The target is a SnoaL-like domain-containing protein from Nocardiopsis.

Target sequence: MGYPAERQRDLTVSALASTIGREHIRLSYEYLNRRDVEGYASLVDPVARFRGPGPRLARGPQAAAELLIGLLPETSTHTLHRIVIEDDQAAVSGTLTTADSTGHDFVDFFSISDHGLLLSWRRFLSA

Starting minibinder: MDKEEKKRLRKERKGLLEYRRQLFSELIDAIENGASDEEIEELIRRIKELLKQIREIEEELEQ

Modelled complex:
Amino acid sequence: MGYPAERQRDLTVSALASTIGREHIRLSYEYLNRRDVEGYASLVDPVARFRGPGPRLARGPQAAAELLIGLLPETSTHTLHRIVIEDDQAAVSGTLTTADSTGHDFVDFFSISDHGLLLSWRRFLSA
Amino acid sequence: MDKEEKKRLRKERKGLLEYRRQLFSELIDAIENGASDEEIEELIRRIKELLKQIREIEEELEQ
């Protein structure tokens, strides 16, 4: 017997959750660009913890969506450059373009639940 | 689009968003529990149709 059946299914479930997580990450930026709180919240895990600047911490889908959308400059737009996922961790690089056409490069880090929902978020912006 | 139609579409979308979360969870659970290939393919088909329905509503709401 090469592998326990339970272990083989766990690896398959992990890969599927990462694939679903990638799709949810991509959708999340579309919802941010539209300022769609309900759409964004639908991608967030019930026990999510999103970390904002300073002491801000949002718990749960609604608060996470409100935190992220509330941080956005008016009329800003995300353009994604790269999504890298390994297991339940993801890094996203992109540019946040403001109304005056100024671009601010960012890197976002996510963790992803066993069901592909967003569990955590932290953003780093370049100066 | 008038106000009443937009309200109807947003209500419909809210239900579909909840269903999307449910179907993805069902797919993962089905694979974890050893569901047949036929059951998995049916779930994938339903998910694809649901994603299309949501996209269509969201496109209408943006006009």

All structures and binding effects described here were computed, and none was measured.

## Candidate 1: R10K and K14N

Both swaps lay in the binder's first helix, where R10 grazed target E38 and K14 packed against it. The pair was predicted to hurt binding severely, and no reliable pose emerged. Losing a positive charge beside E38 may have mattered, but neither swap was tested alone.

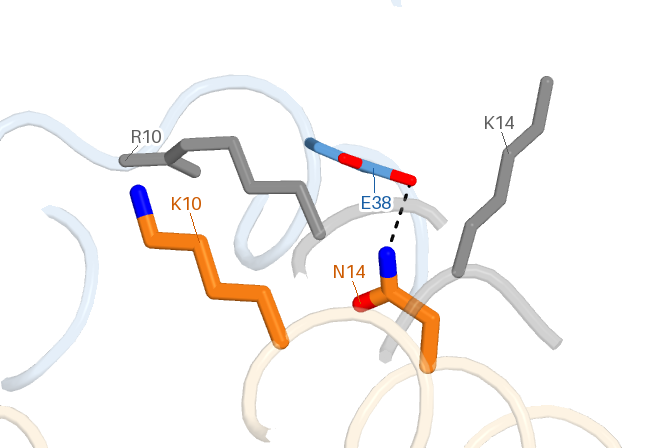
K14N and R10K near target E38, with old side chains gray, new ones orange and target residues blue. Each close-up shows one of several predicted models, with close polar atoms joined by dashes; the description keeps to bonds found in a majority of the models.

## Candidate 2: Y19E and F24Y

In the first helix, Y19 made no lasting target contact, while F24 lay against target I20 and H24. The predicted verdict was a much improved binder, which became the parent sequence. Y24 kept both contacts, E19 made none, and binder R20 lost its hydrogen bond to target Y31. Tyrosine adds a polar hydroxyl while keeping an aromatic ring, but the contacts did not explain the gain or show which swap supplied it.

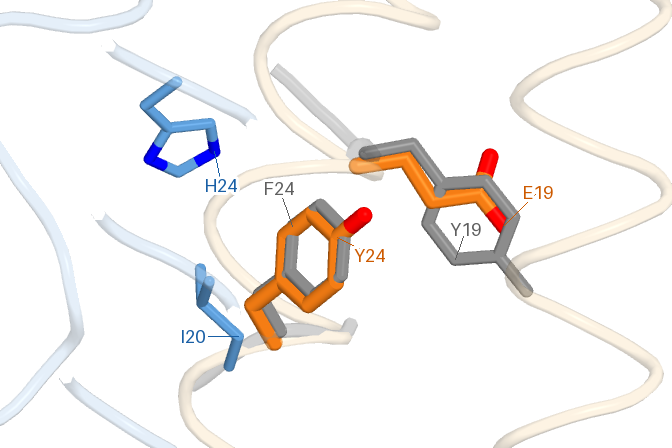
F24Y and Y19E, with target I20 and H24.

## Candidate 3: I31V

Late in the first helix, I31 rested on target V13. The valine variant behaved as an improved binder in the predictions and was carried forward. V31 touched both V13 and L16 of the target, suggesting that the shorter branched side chain settled better into this hydrophobic patch.

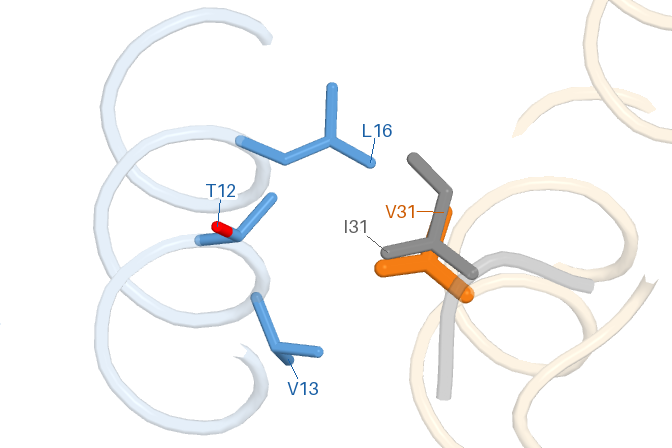
I31V beside target T12, V13 and L16.

## Candidate 4: S25L and I54H

Binder S25 packed against target H115 and hydrogen-bonded to it, while I54, in the second helix, only brushed target Y31. The computed call was strongly unfavorable, with no dependable pose. Leucine cannot form serine's side-chain hydrogen bond, and histidine brought polarity to a hydrophobic position. Either could have been responsible.

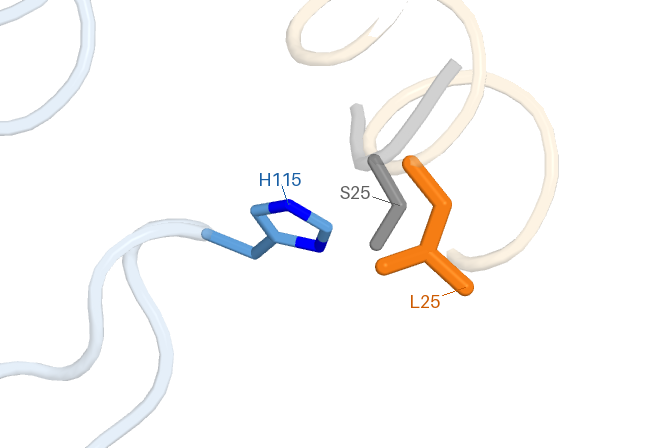
S25L near target H115, with the variant laid onto the earlier design's pose.

## Candidate 5: S25R

This swap replaced only S25, the small hydrogen-bonding partner of target H115. It weakened predicted affinity and was set aside. R25 still lay against the histidine, but the hydrogen bond was absent in this model, a plausible source of the loss.

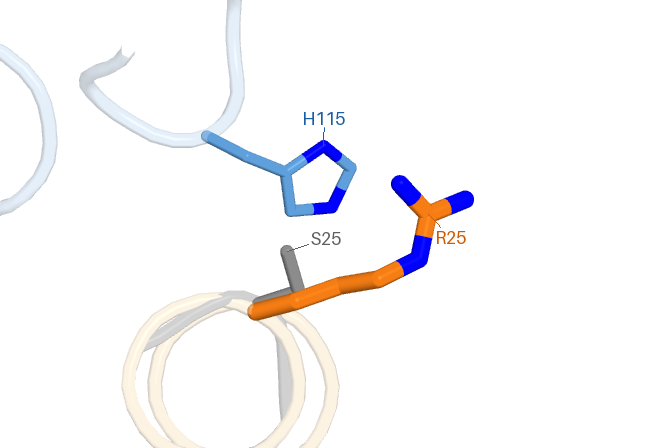
S25R beside target H115.

## Candidate 6: E60K

E60, near the end of the second helix, had no persistent contact with the target. Reversing its charge was predicted to be roughly neutral for binding, and the parent sequence stayed as it was. K60 also remained clear of the target, which probably explained the indifference.

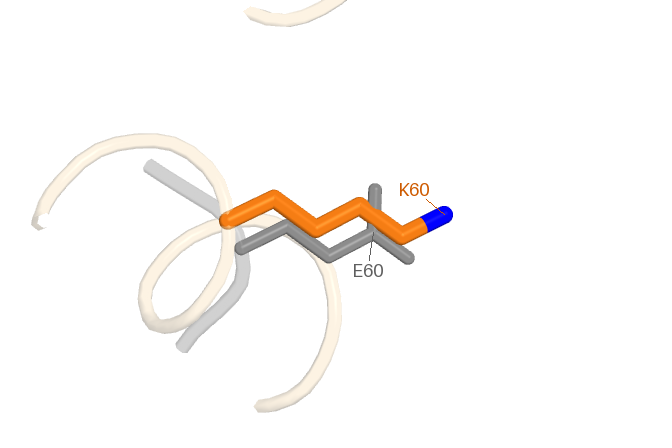
E60K, with no target residue close enough to be drawn.

## Candidate 7: R21E

R21, midway along the first helix, packed on target L117 in the parent sequence. The modelled verdict on glutamate was a badly impaired binder. E21 retained that contact and even gained a hydrogen bond to target H24, so the contacts alone did not account for the result. Arginine's reach or positive charge may have suited this acidic target better.

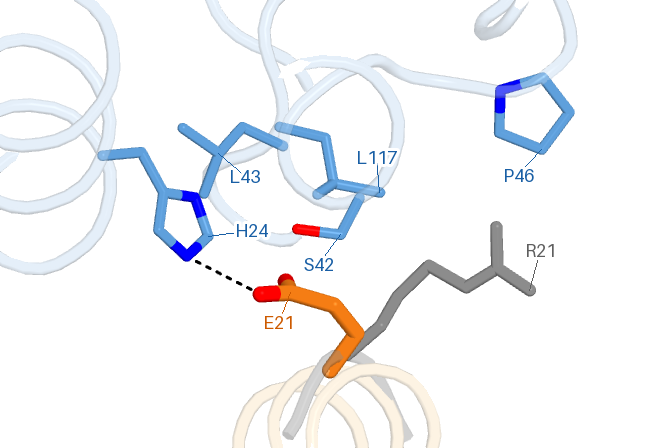
R21E among target H24, S42, L43, P46 and L117.

## Candidate 8: R13N, K14Y, Y24S and E58V

Binder R13 formed salt bridges with target D36 and E38, K14 leaned on E38, and Y24 covered target I20 and H24. In the second helix, E58 packed on and hydrogen-bonded to target Y31 and paired with R34, though it lay near the like-charged D36.

The variant behaved as a severely compromised binder in the model and had no trustworthy pose. Three charges and the ring at position 24 had gone together, so no single loss could be blamed.

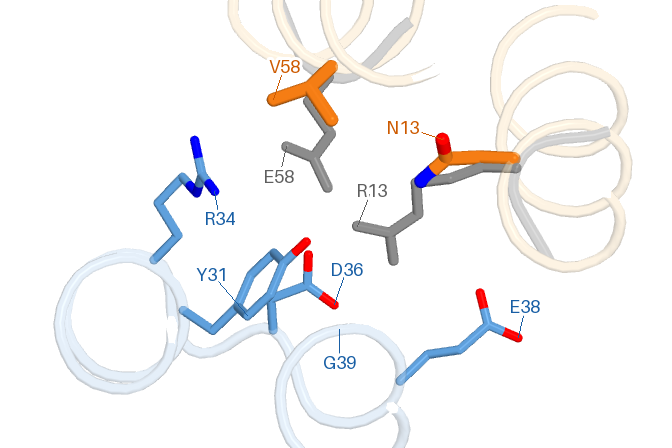
E58V and R13N with target Y31, R34, D36, E38 and G39, the variant laid onto the earlier design's pose.

## Candidate 9: K14E, L17F, S25R and E58T

Binder K14 and L17 both packed on target E38, and L17 also met S42. S25 bonded to target H115, and E58 engaged Y31 and R34. The predicted call on the combination was unfavorable.

E14 hardly reached E38, as might be expected of like charges. T58 touched R34 but lost the salt bridge and the Y31 contacts, and R25 lacked the hydrogen bond to H115. These losses apparently outweighed new contacts from binder F17 to target G39, R10 to E38, and R21 to the S42 backbone.

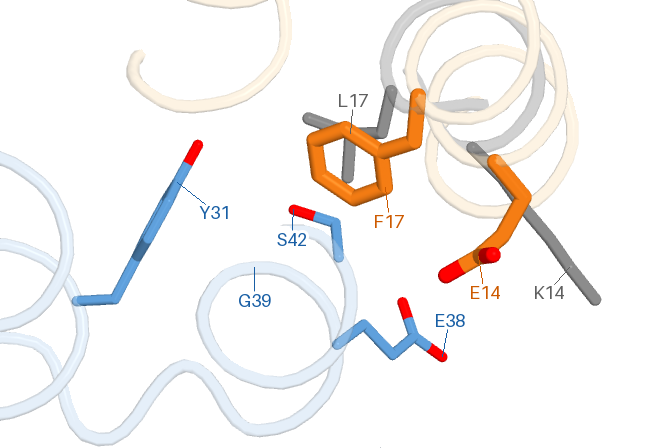
L17F and K14E with target Y31, E38, G39 and S42.

## Candidate 10: I54F

I54 sat one helical turn from binder E58 and only skimmed target Y31. Phenylalanine there sharply weakened predicted affinity. F54 made no better contact, while E58 lost its packing and hydrogen bond with Y31. Binder Y24 also lost target H24, and binder R13 came near the like-charged target R34. The bulkier ring seemed to have unsettled the wider interface.

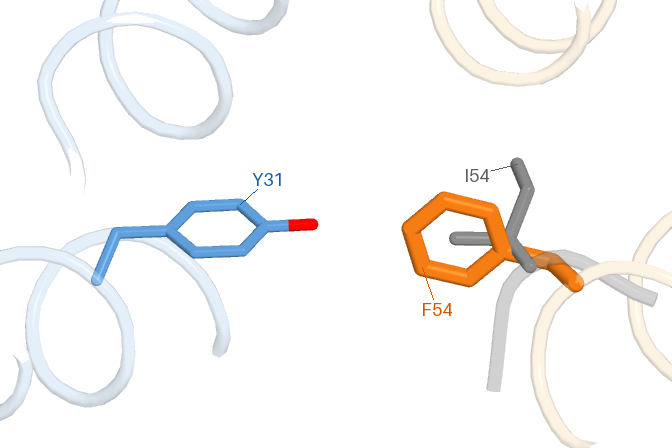
I54F beside target Y31.

## Candidate 11: K14Y, Y24T, I54F and E58Y

These swaps replaced the binder's K14 against target E38, Y24 against I20 and H24, I54 at the edge of Y31, and E58 against Y31 and R34. Together they were predicted to hurt binding greatly, and no credible pose was found. I54F had been damaging alone, so the cost of the other three could not be read from this candidate.

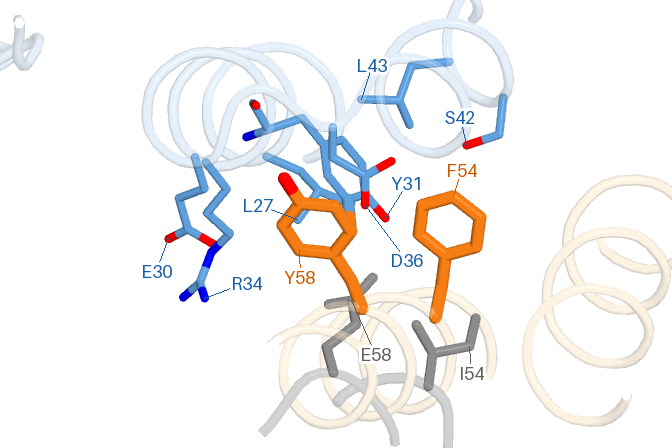
E58Y and I54F with target L27, E30, Y31, R34, D36, S42 and L43.

## Candidate 12: R13Q and I54T

Binder R13 bridged target D36 and E38, and I54 lightly touched target Y31. The computed verdict was a greatly impaired binder with no settled pose. Neutral glutamine cannot form salt bridges, which offered a likely reason, although threonine at position 54 may also have contributed.

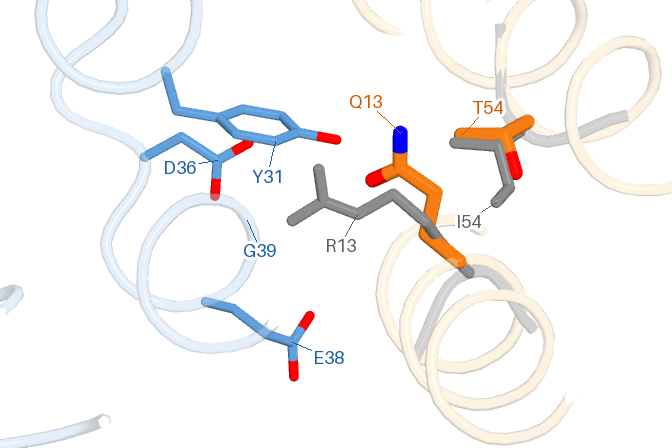
R13Q and I54T with target Y31, D36, E38 and G39, the variant laid onto the earlier design's pose.

## Candidate 13: R10E, D29N, I54L and E58Q

Binder R10 and I54 made glancing contacts with target E38 and Y31, respectively. D29 hydrogen-bonded to target H115, and E58 held Y31 and R34. The variant was predicted to behave as a compromised binder.

E10 and L54 had no steady contacts, and N29 only grazed H115. Q58 preserved the Y31 interactions but lost the salt bridge to R34. The amides may have been poor substitutes for the two acids, though their effects were not isolated.

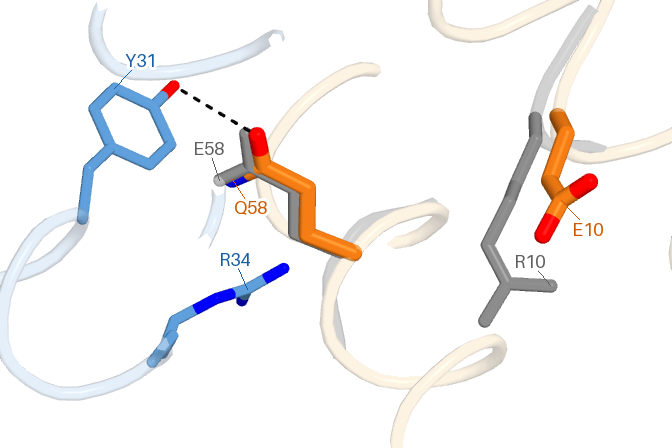
E58Q and R10E, with target Y31 and R34.

## Candidate 14: R13N and I28R

In the first helix, R13 paired with target D36 and E38, while I28 nestled among target L16, A17, I20 and H115. The modelled call was strongly unfavorable, and the pose was unresolved. One swap removed a charge from an acidic site and the other put a charge into a largely hydrophobic one, so either might have sufficed.

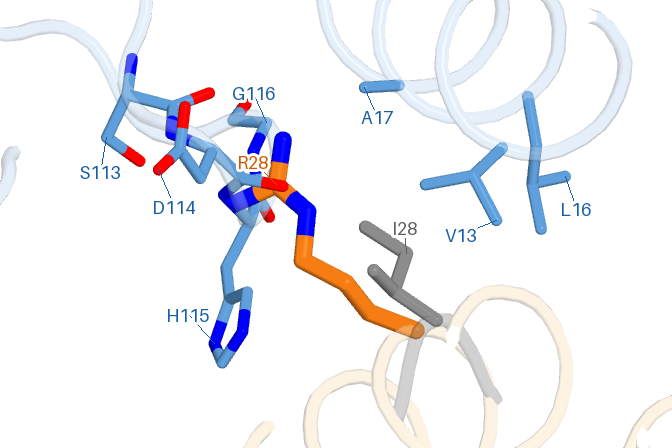
I28R with target V13, L16, A17 and S113 through G116, the variant laid onto the earlier design's pose.

## Candidate 15: I28Y

Here I28 alone was replaced at its site between target L16, A17, I20 and H115. Tyrosine greatly weakened predicted affinity. Y28 lay against the target's loop residues D114 and H115 and no longer touched the three helical residues. The ring was probably too large for the space that isoleucine had filled.

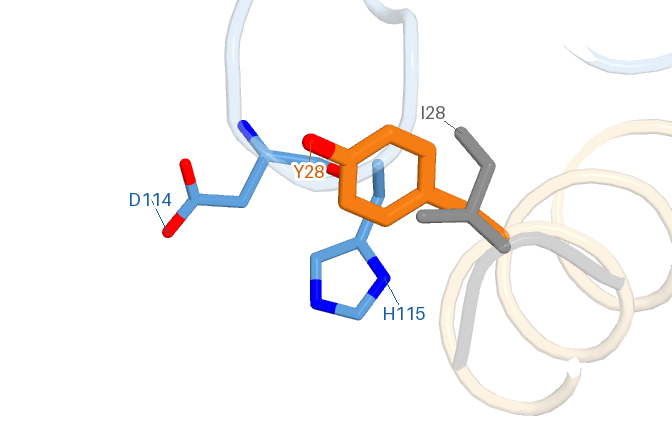
I28Y with target D114 and H115, the old binder laid onto the new pose.

## Candidate 16: G15P, S25R, E26D and I44E

Of the binder residues replaced, only S25 had a steady target contact, with H115. G15 and E26 lay in the first helix and I44 in the second. The combination was predicted to help binding and became the parent sequence.

This time R25 both packed on H115 and hydrogen-bonded to it. P15, D26 and E44 stayed off the target, and binder V31 lost target V13. Since S25R alone had been unfavorable, the other swaps may have altered how the helix presented the arginine, but none could be credited individually.

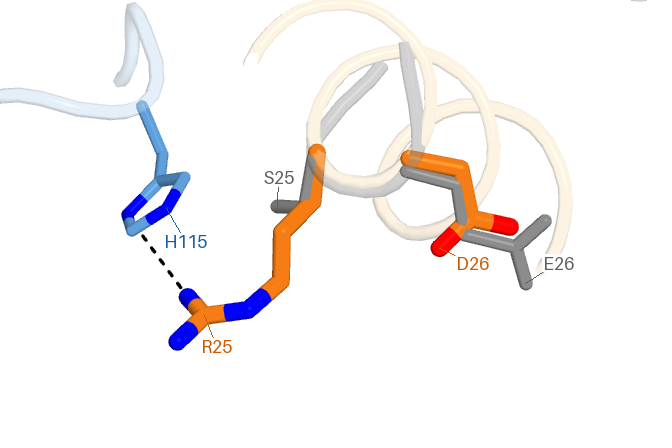
S25R and E26D, with target H115.

## The final design and its interface

Candidate 16 was the best design overall, carrying G15P, Y19E, F24Y, S25R, E26D, I31V and I44E. Its interface was modelled with confidence, and its predicted binding was far better than that of the starting design.

Final sequence: MDKEEKKRLRKERKPLLEERRQLYRDLIDAVENGASDEEIEELERRIKELLKQIREIEEELEQ

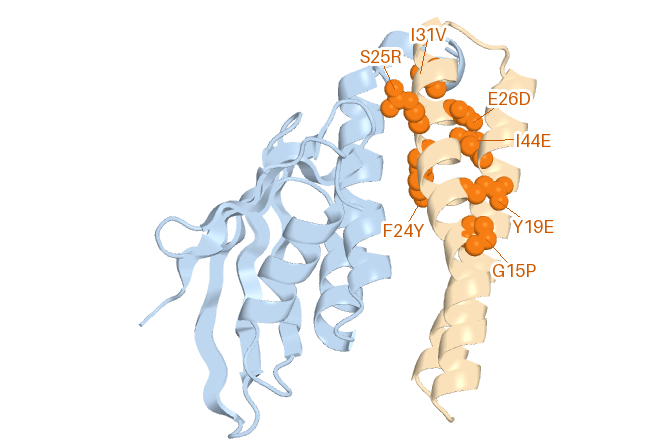
The final complex, with the target pale blue, the binder pale orange and side chains that differ from the start as orange spheres.

The predictions favored compact hydrophobic side chains against the target helix bearing L16, A17 and I20: isoleucine at binder position 28 and valine at 31, alongside the untested L27. The best designs also had tyrosine at 24 against target I20 and H24, and hydrogen-bonding residues at 25 and 29 against H115. Arginine at 25 was favored only in combination.

Further along the target, the favored designs matched charges, with binder R13 and K14 facing D36 and E38, and binder E58 and E62 facing R34. Binder L17, R20 and E58 supplied contacts around target S42 and Y31, and R21 covered L117. The evidence for R13, K14 and E58 came only from combined swaps, and R20 and E62 were never varied.

The clearest things to avoid, by these predictions, were tyrosine at binder position 28, phenylalanine at 54 and glutamate at 21, even though that glutamate offered a new hydrogen bond.